The target was an OmpR/PhoB-type domain-containing protein from an Erysipelotrichaceae bacterium.

Target sequence: MEINMKLHLNKETRTVTSNGKSSRLTPIEYDILSYLMKHEDEVKSPEEIYQNVWKDDPFDCHLVISVHMRHIREKIEINPSRPQLIRVLRGKGYRFRESE

Starting nanobody, numbered sequentially along the chain: QVQLQESGGGLVQAGGSLRLSCAASGSLSSIYVNGWYRQAPGKEREFVAGITPSGFPFYADSVKGRFTISRDNAKNTVYLQMNSLKPEDTAVYYCAVIQRTGGGEDYYYGDLKFYWGQGTQVTVSS

Computed backbone of the complex, before any changes:
Amino acid sequence: MEINMKLHLNKETRTVTSNGKSSRLTPIEYDILSYLMKHEDEVKSPEEIYQNVWKDDPFDCHLVISVHMRHIREKIEINPSRPQLIRVLRGKGYRFRESE
Amino acid sequence: QVQLQESGGGLVQAGGSLRLSCAASGSLSSIYVNGWYRQAPGKEREFVAGITPSGFPFYADSVKGRFTISRDNAKNTVYLQMNSLKPEDTAVYYCAVIQRTGGGEDYYYGDLKFYWGQGTQVTVSS
Repeated sequence: MEINMKLHLNKETRTVTSNGKSSRLTPIEYDILSYLMKHEDEVKSPEEIYQNVWKDDPFDCHLVISVHMRHIREKIEINPSRPQLIRVLRGKGYRFRESE
Repeated sequence: QVQLQESGGGLVQAGGSLRLSCAASGSLSSIYVNGWYRQAPGKEREFVAGITPSGFPFYADSVKGRFTISRDNAKNTVYLQMNSLKPEDTAVYYCAVIQRTGGGEDYYYGDLKFYWGQGTQVTVSS
């Protein structure tokens, strides 16, 4: 099943394919998405995401992460406003889960 | 509702500089990002730079070190100083205000609302 069930990430081209749509990711978008996919089902805070991707102490990072997260969702979600792959656990962070 | 007025685009030689301006008016929440995006012919619109309410700037990798975003709160105006311009920077540049629809609460909920300017052309000749 290809719908929301098979997301393909190509490291060489930084391209993501989701539900028949292929999109180029920026280096930051790729690093964020790759990090979350590597830790599927784990909740990652904005601070954890920032520190892992920027390799630096997080500062005022929640809005920064939200903007990049929206860009990623526009590329991988059927409806970015009602995400199914990268979901939010209120007060805790973001979780990637491919299926169900 | 937010209205955005852009200015400052034009033609410049490679290695040159331009400064874009964007004046914002209307209803702004306490939690928003001022941003710049660009779209080159045949390409998707891409993020260039943003600045948080606290004044923290963040950049796309391709412009980091060359572009500087800043804000004048008294004028409700955001600027993009573009130095060391390259032909690859040629694009229509769009100002954006990015707000959460639910106000100044948990950033993990709700959608982001985008308000866009009309765009200003930047052309960098070699």

All structures and binding changes reported here were predicted by a computational model, and none was measured.

The first candidate carried F58Y in CDR2, where the binder's phenylalanine lay against target V64 and V67. The predicted effect on binding was strongly unfavorable, and the starting design remained the reference for comparison. The variant could not be placed reliably on the target. The added hydroxyl may have been hard to accommodate against this nonpolar surface.

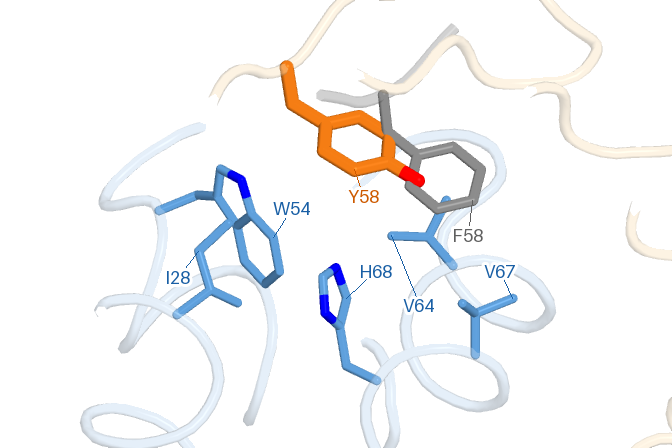
F58Y near target V64, V67 and H68, with the old side chain in gray, the new one in orange and target residues in blue. Here and below, any dashes link polar atoms that lie close in one sampled model; only those that persist from model to model count as bonds in the text.

Y108I replaced a CDR3 tyrosine that contacted target P46, V88, R90, G93 and Y94. This variant was predicted to bind about as well as the reference and was not retained. I108 made no lasting contact, binder I31 left target L63, and binder L112 moved from target R70 to S66. Rearrangement of the loop may have offset the loss of the ring.

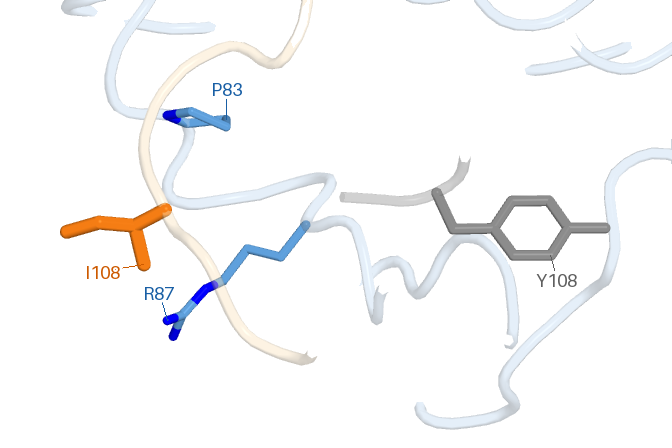
Y108I near target P83 and R87, with the previous binder overlaid on the new pose.

F56L altered a CDR2 residue that rested on target V64. As a result, predicted affinity was neither gained nor lost, and the reference stood. L56 only grazed target D60 and V64, suggesting that the aromatic contact had contributed little.

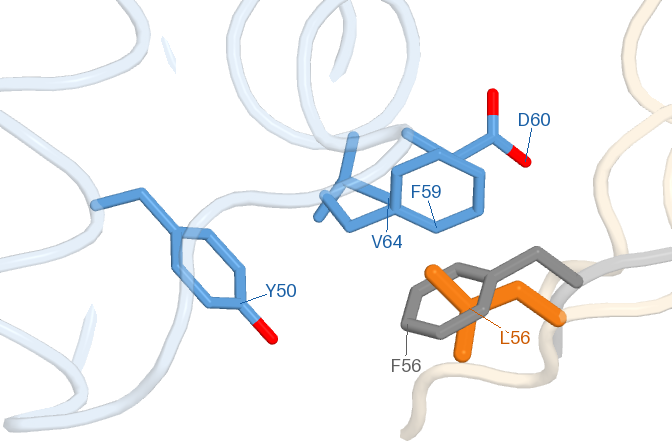
F56L beside target Y50, F59, D60 and V64.

S54D replaced a CDR2 serine that was hydrogen-bonded to target D60. Introduced into this binder, it was a major setback for predicted binding and was dropped. No dependable model of the complex emerged, probably because the new carboxylate would face the like charge of target D60.

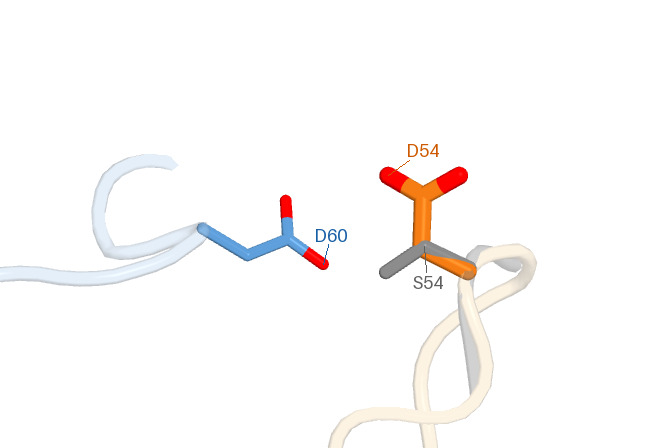
S54D near target D60, with the variant overlaid on the earlier design's pose.

S54R+R100F changed the same serine along with a CDR3 arginine that had no stable target contact. The computed effect on binding was favorable, and this candidate became the reference. R54 lay along target F59 and D60 and formed a salt bridge with the latter. F100 met target L63 and S66, while binder Y108 lost target V88. Charge pairing and added nonpolar contact were both plausible contributors, but the substitutions were not tested separately.

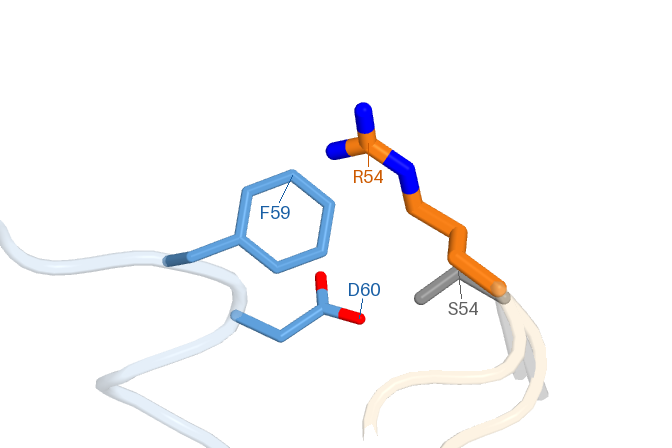
S54R beside target F59 and D60.

R54I then replaced the arginine that contacted target F59 and paired with D60. Predicted binding was about the same, so R54 was kept. I54 still touched both residues without the salt bridge. Binder D106 and Y108 gained hydrogen bonds at target G91 and S66, respectively, and binder Y109 reached target P46, while binder I31 lost target L63. A positive charge at position 54 thus seemed dispensable, although these gains may have masked its loss.

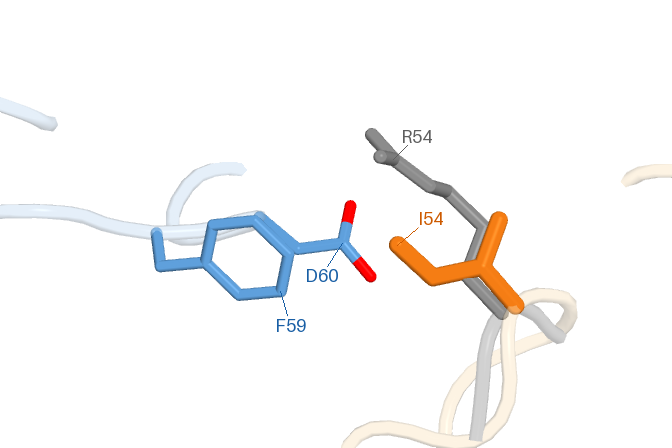
R54I beside target F59 and D60.

T52M+R54K changed that arginine and a CDR2 threonine that was hydrogen-bonded to target D60 and touched L63. Predicted affinity fell as a result, and the pair was discarded. M52 contacted target D60 and V64, and K54 only F59, so neither made a polar bond to D60. The pose shifted: binder D61 formed salt bridges with target R14 and R24, but binder F47, P53 and F56 lost target H68, L63 and F59, respectively. Weaker anchoring at target D60 was a possible cause.

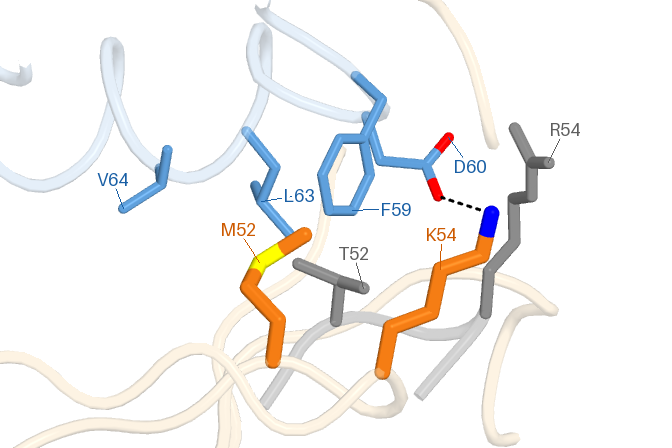
T52M+R54K among target F59, D60, L63 and V64.

F58M revisited the phenylalanine on target V64 and V67. In this binder it was a setback for modelled binding, and F58 stayed. Methionine reached both valines, but binder framework residues Y37, F47 and D61 lost their packing against target H71, H68 and I28, respectively. The rigid ring may have helped seat the framework in a way that a flexible chain could not.

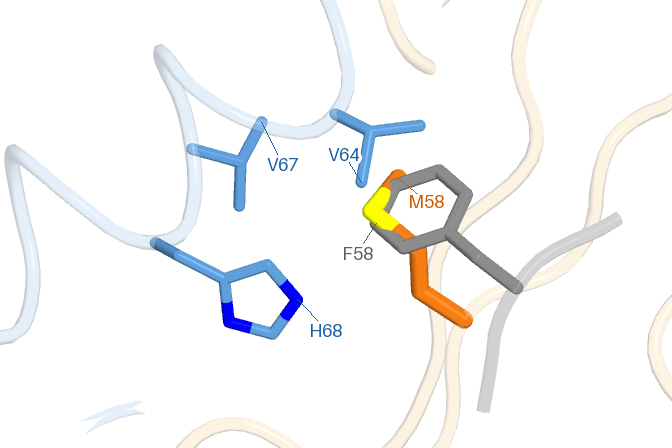
F58M beside target V64, V67 and H68.

F100T+Y107Q replaced two CDR3 aromatic residues, the first touching target L63 and S66 and the second target H62. The predicted effect was strongly favorable, making this the new reference. T100 merely brushed target L63, and Q107 had no persistent contact. Binder Y108 gained a backbone hydrogen bond to target S66, binder D61 bonded to the backbone of target I28, and binder F56 reached target D60, while binder T52 lost target L63. Removing bulk may have let neighboring residues settle more closely.

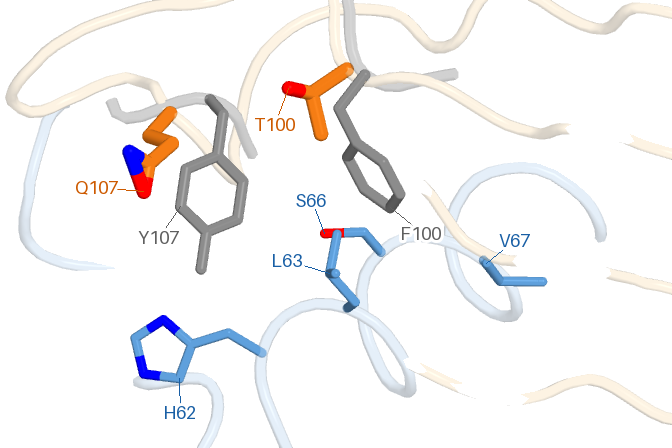
F100T+Y107Q near target H62, L63, S66 and V67.

V33W+Y109W enlarged a CDR1 valine on target L63 and a CDR3 tyrosine on target P46, V88, G91, G93 and Y94, much the same patch that Y108 had first occupied. The variant was predicted to bind far less well and was set aside. W33 added target V67, while W109 added H62, R90 and K92 but left Y94. Binder F47 lost target V67, and binder D61 lost target I28. Either indole, or both, may have pushed the framework away.

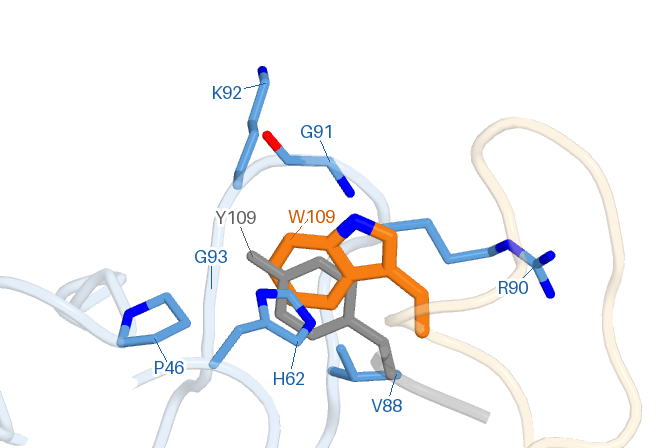
Y109W among target P46, H62, V88 and R90 through G93.

T100F restored phenylalanine where the binder's threonine only skimmed target L63. Computed affinity decreased as a result, so T100 was retained. F100 again met target L63 and S66, and binder T52 regained target L63, but binder L112 lost target V67. With Q107 present, threonine was therefore preferred despite touching less, perhaps because the ring disturbed the seating of CDR3.

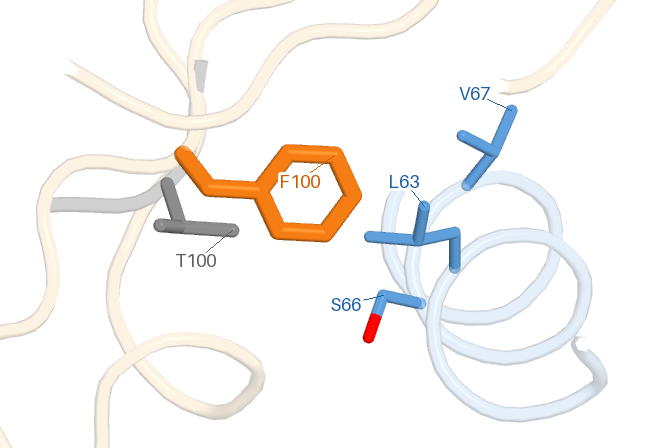
T100F beside target L63, S66 and V67.

Y32N+Y108G changed a CDR1 tyrosine with no stable target contact and the CDR3 tyrosine that now lay against target H62 and L63, its backbone bonded to S66. The pair was a severe setback for predicted binding and was not kept. Neither new residue engaged the target. Binder D61 lost its hydrogen bond to target I28, and binder D106 its packing against target R90. Glycine may have loosened the loop, although a structural role for Y32 could not be excluded.

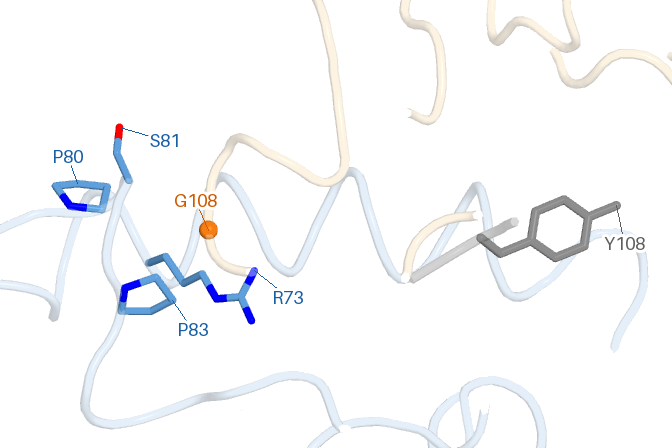
Y108G near target R73, P80, S81 and P83, with the previous binder overlaid on the new pose.

F56T replaced the CDR2 phenylalanine, which by then contacted target F59, D60 and V64. The modelled effect on binding was favorable, and the candidate became the reference. T56 lay against target D60 and formed a hydrogen bond with it. Binder R54 gained contact with target F59, while binder F47 lost target V67. Since leucine had earlier been neutral here, the benefit probably came from offering a hydroxyl to the carboxylate rather than from smaller size alone.

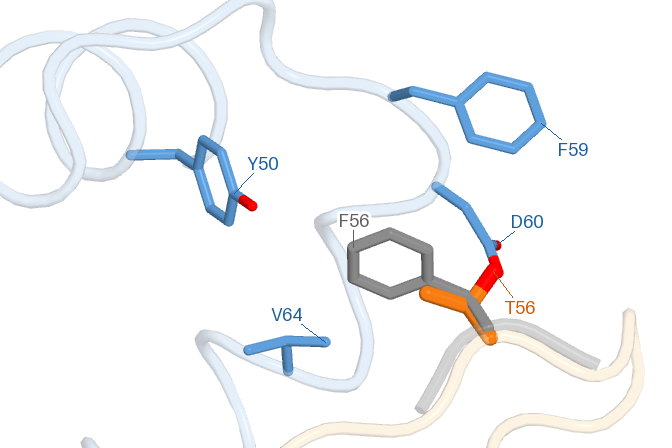
F56T beside target Y50, F59, D60 and V64.

D106Y+Y108A replaced a CDR3 aspartate salt-bridged to target R90 and the tyrosine at target H62, L63 and S66. This variant was predicted to bind more weakly, and the reference was unchanged. Y106 still touched target R90 but could not pair with its charge, and A108 made no lasting contact. Either loss could have accounted for the decline.

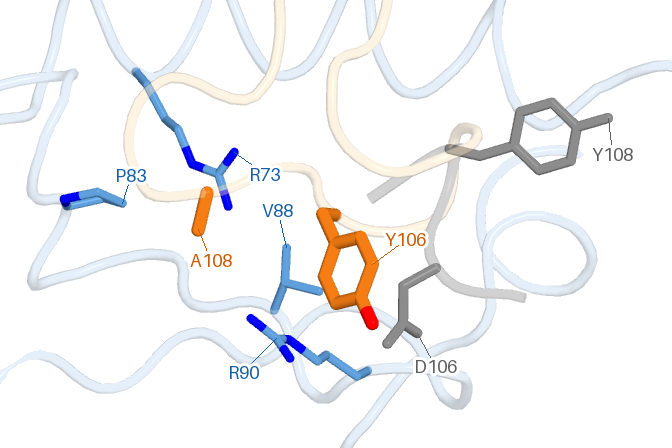
D106Y+Y108A near target R73, P83, V88 and R90, with the previous binder overlaid on the new pose.

Y108Q+F114W changed the same tyrosine and a CDR3 phenylalanine resting on target R70. Predicted affinity dropped sharply as a result, and both substitutions were discarded. The binding arrangement was too uncertain for contacts to be assigned, leaving the cause unresolved.

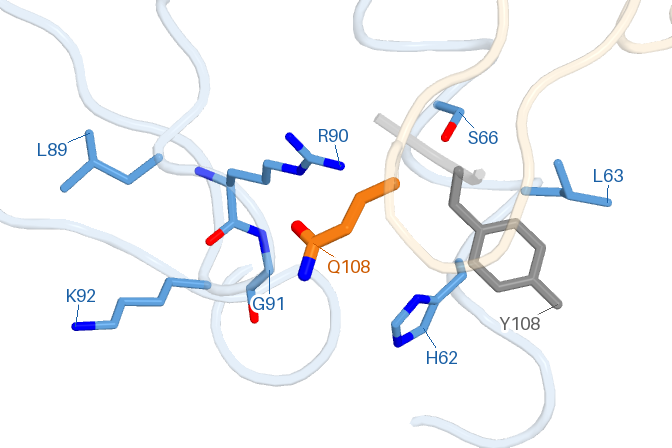
Y108Q near target H62, L63, S66 and L89 through K92, with the variant overlaid on the earlier design's pose.

F114G, tested alone, removed the ring that lay against target R70. It was a large setback for computed binding, so F114 was kept. G114 scarcely reached the arginine, and binder D111 lost both its salt bridge to target R70 and its hydrogen bond and packing with target S81. The ring probably supported this polar network as well as making its own contact.

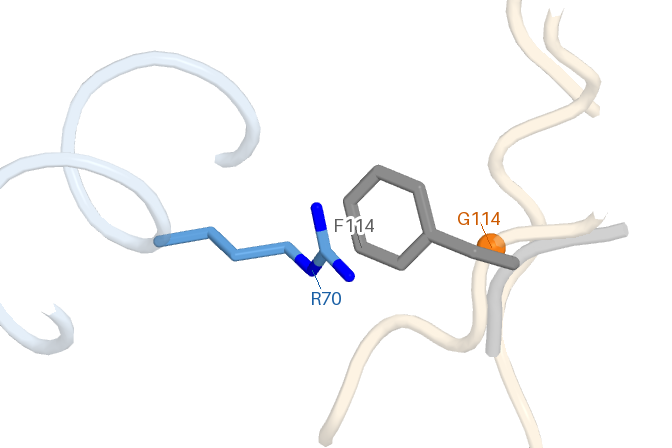
F114G beside target R70.

T56V+F58L replaced the threonine bonded to target D60 and the phenylalanine on target V64 and V67. The predicted effect was strongly unfavorable, and the reference stood. The variant had no trustworthy placement on the target. Valine lacked the hydroxyl and leucine the ring, so either or both could have been responsible.

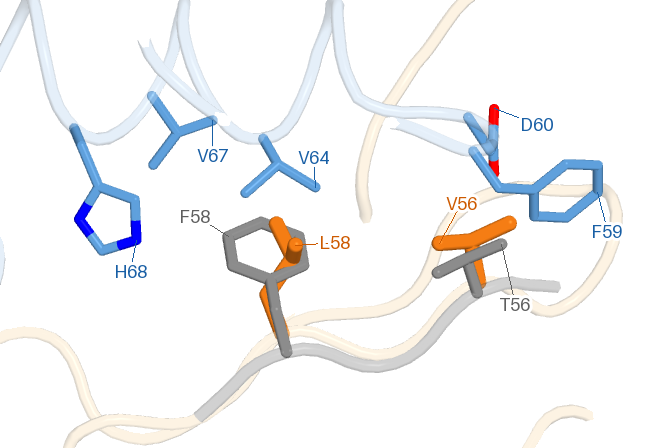
T56V+F58L near target F59, D60, V64, V67 and H68, with the variant overlaid on the earlier design's pose.

P53Y+D111Q changed a CDR2 proline on target L63 and the CDR3 aspartate that paired with target R70 and was hydrogen-bonded to S81. The variant was predicted to bind much more weakly and was not adopted. Y53 kept target L63, and Q111 bonded to the backbone of target S81, but the R70 salt bridge disappeared. Binder R54 exchanged contact with target F59 for a salt bridge to D60, and binder F58 reached target H68. The missing charge, the loss of proline's rigidity, or both may have outweighed these gains.

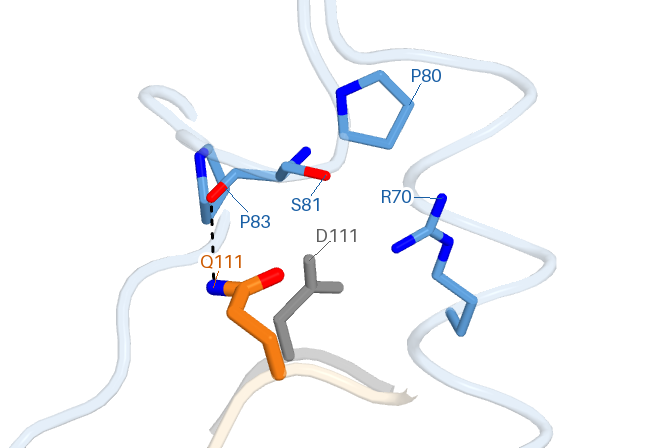
D111Q near target R70, P80, S81 and P83.

The best design overall carried S54R+F56T+R100T+Y107Q. It was predicted to bind far better than the starting nanobody, and its interface was modelled with confidence.

Final sequence: QVQLQESGGGLVQAGGSLRLSCAASGSLSSIYVNGWYRQAPGKEREFVAGITPRGTPFYADSVKGRFTISRDNAKNTVYLQMNSLKPEDTAVYYCAVIQTTGGGEDQYYGDLKFYWGQGTQVTVSS

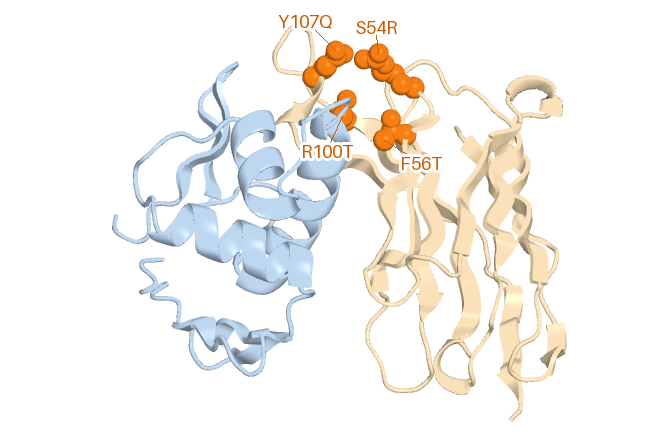
The final complex, with the target in pale blue, the binder in pale orange and side chains that differ from the start as orange spheres.

Overall, the predictions favored nonpolar contact with target L63, V64 and V67, supplied by binder V33, P53, F58, I98 and L112, with phenylalanine preferred to every alternative tried at position 58. Framework residues Y37, F47 and D61 met target H71, H68 and I28. Target D60 was best served by hydroxyl groups at binder positions 52 and 56, with arginine or isoleucine, but not aspartate, at 54.

In CDR3, the predictions favored F114 against target R70 and the small T100 alongside Q107. The best design also kept acidic D106 and D111 opposite target R90 and R70, Y108 at target H62 and L63, and Y109 on the target P46, V88 and Y94 patch. Evidence for these came from paired substitutions, and isoleucine had been tolerated at 108 in the starting design. The predictions argued against placing negative charge beside target D60, removing the ring at binder position 114, or adding bulk merely to touch more of the target.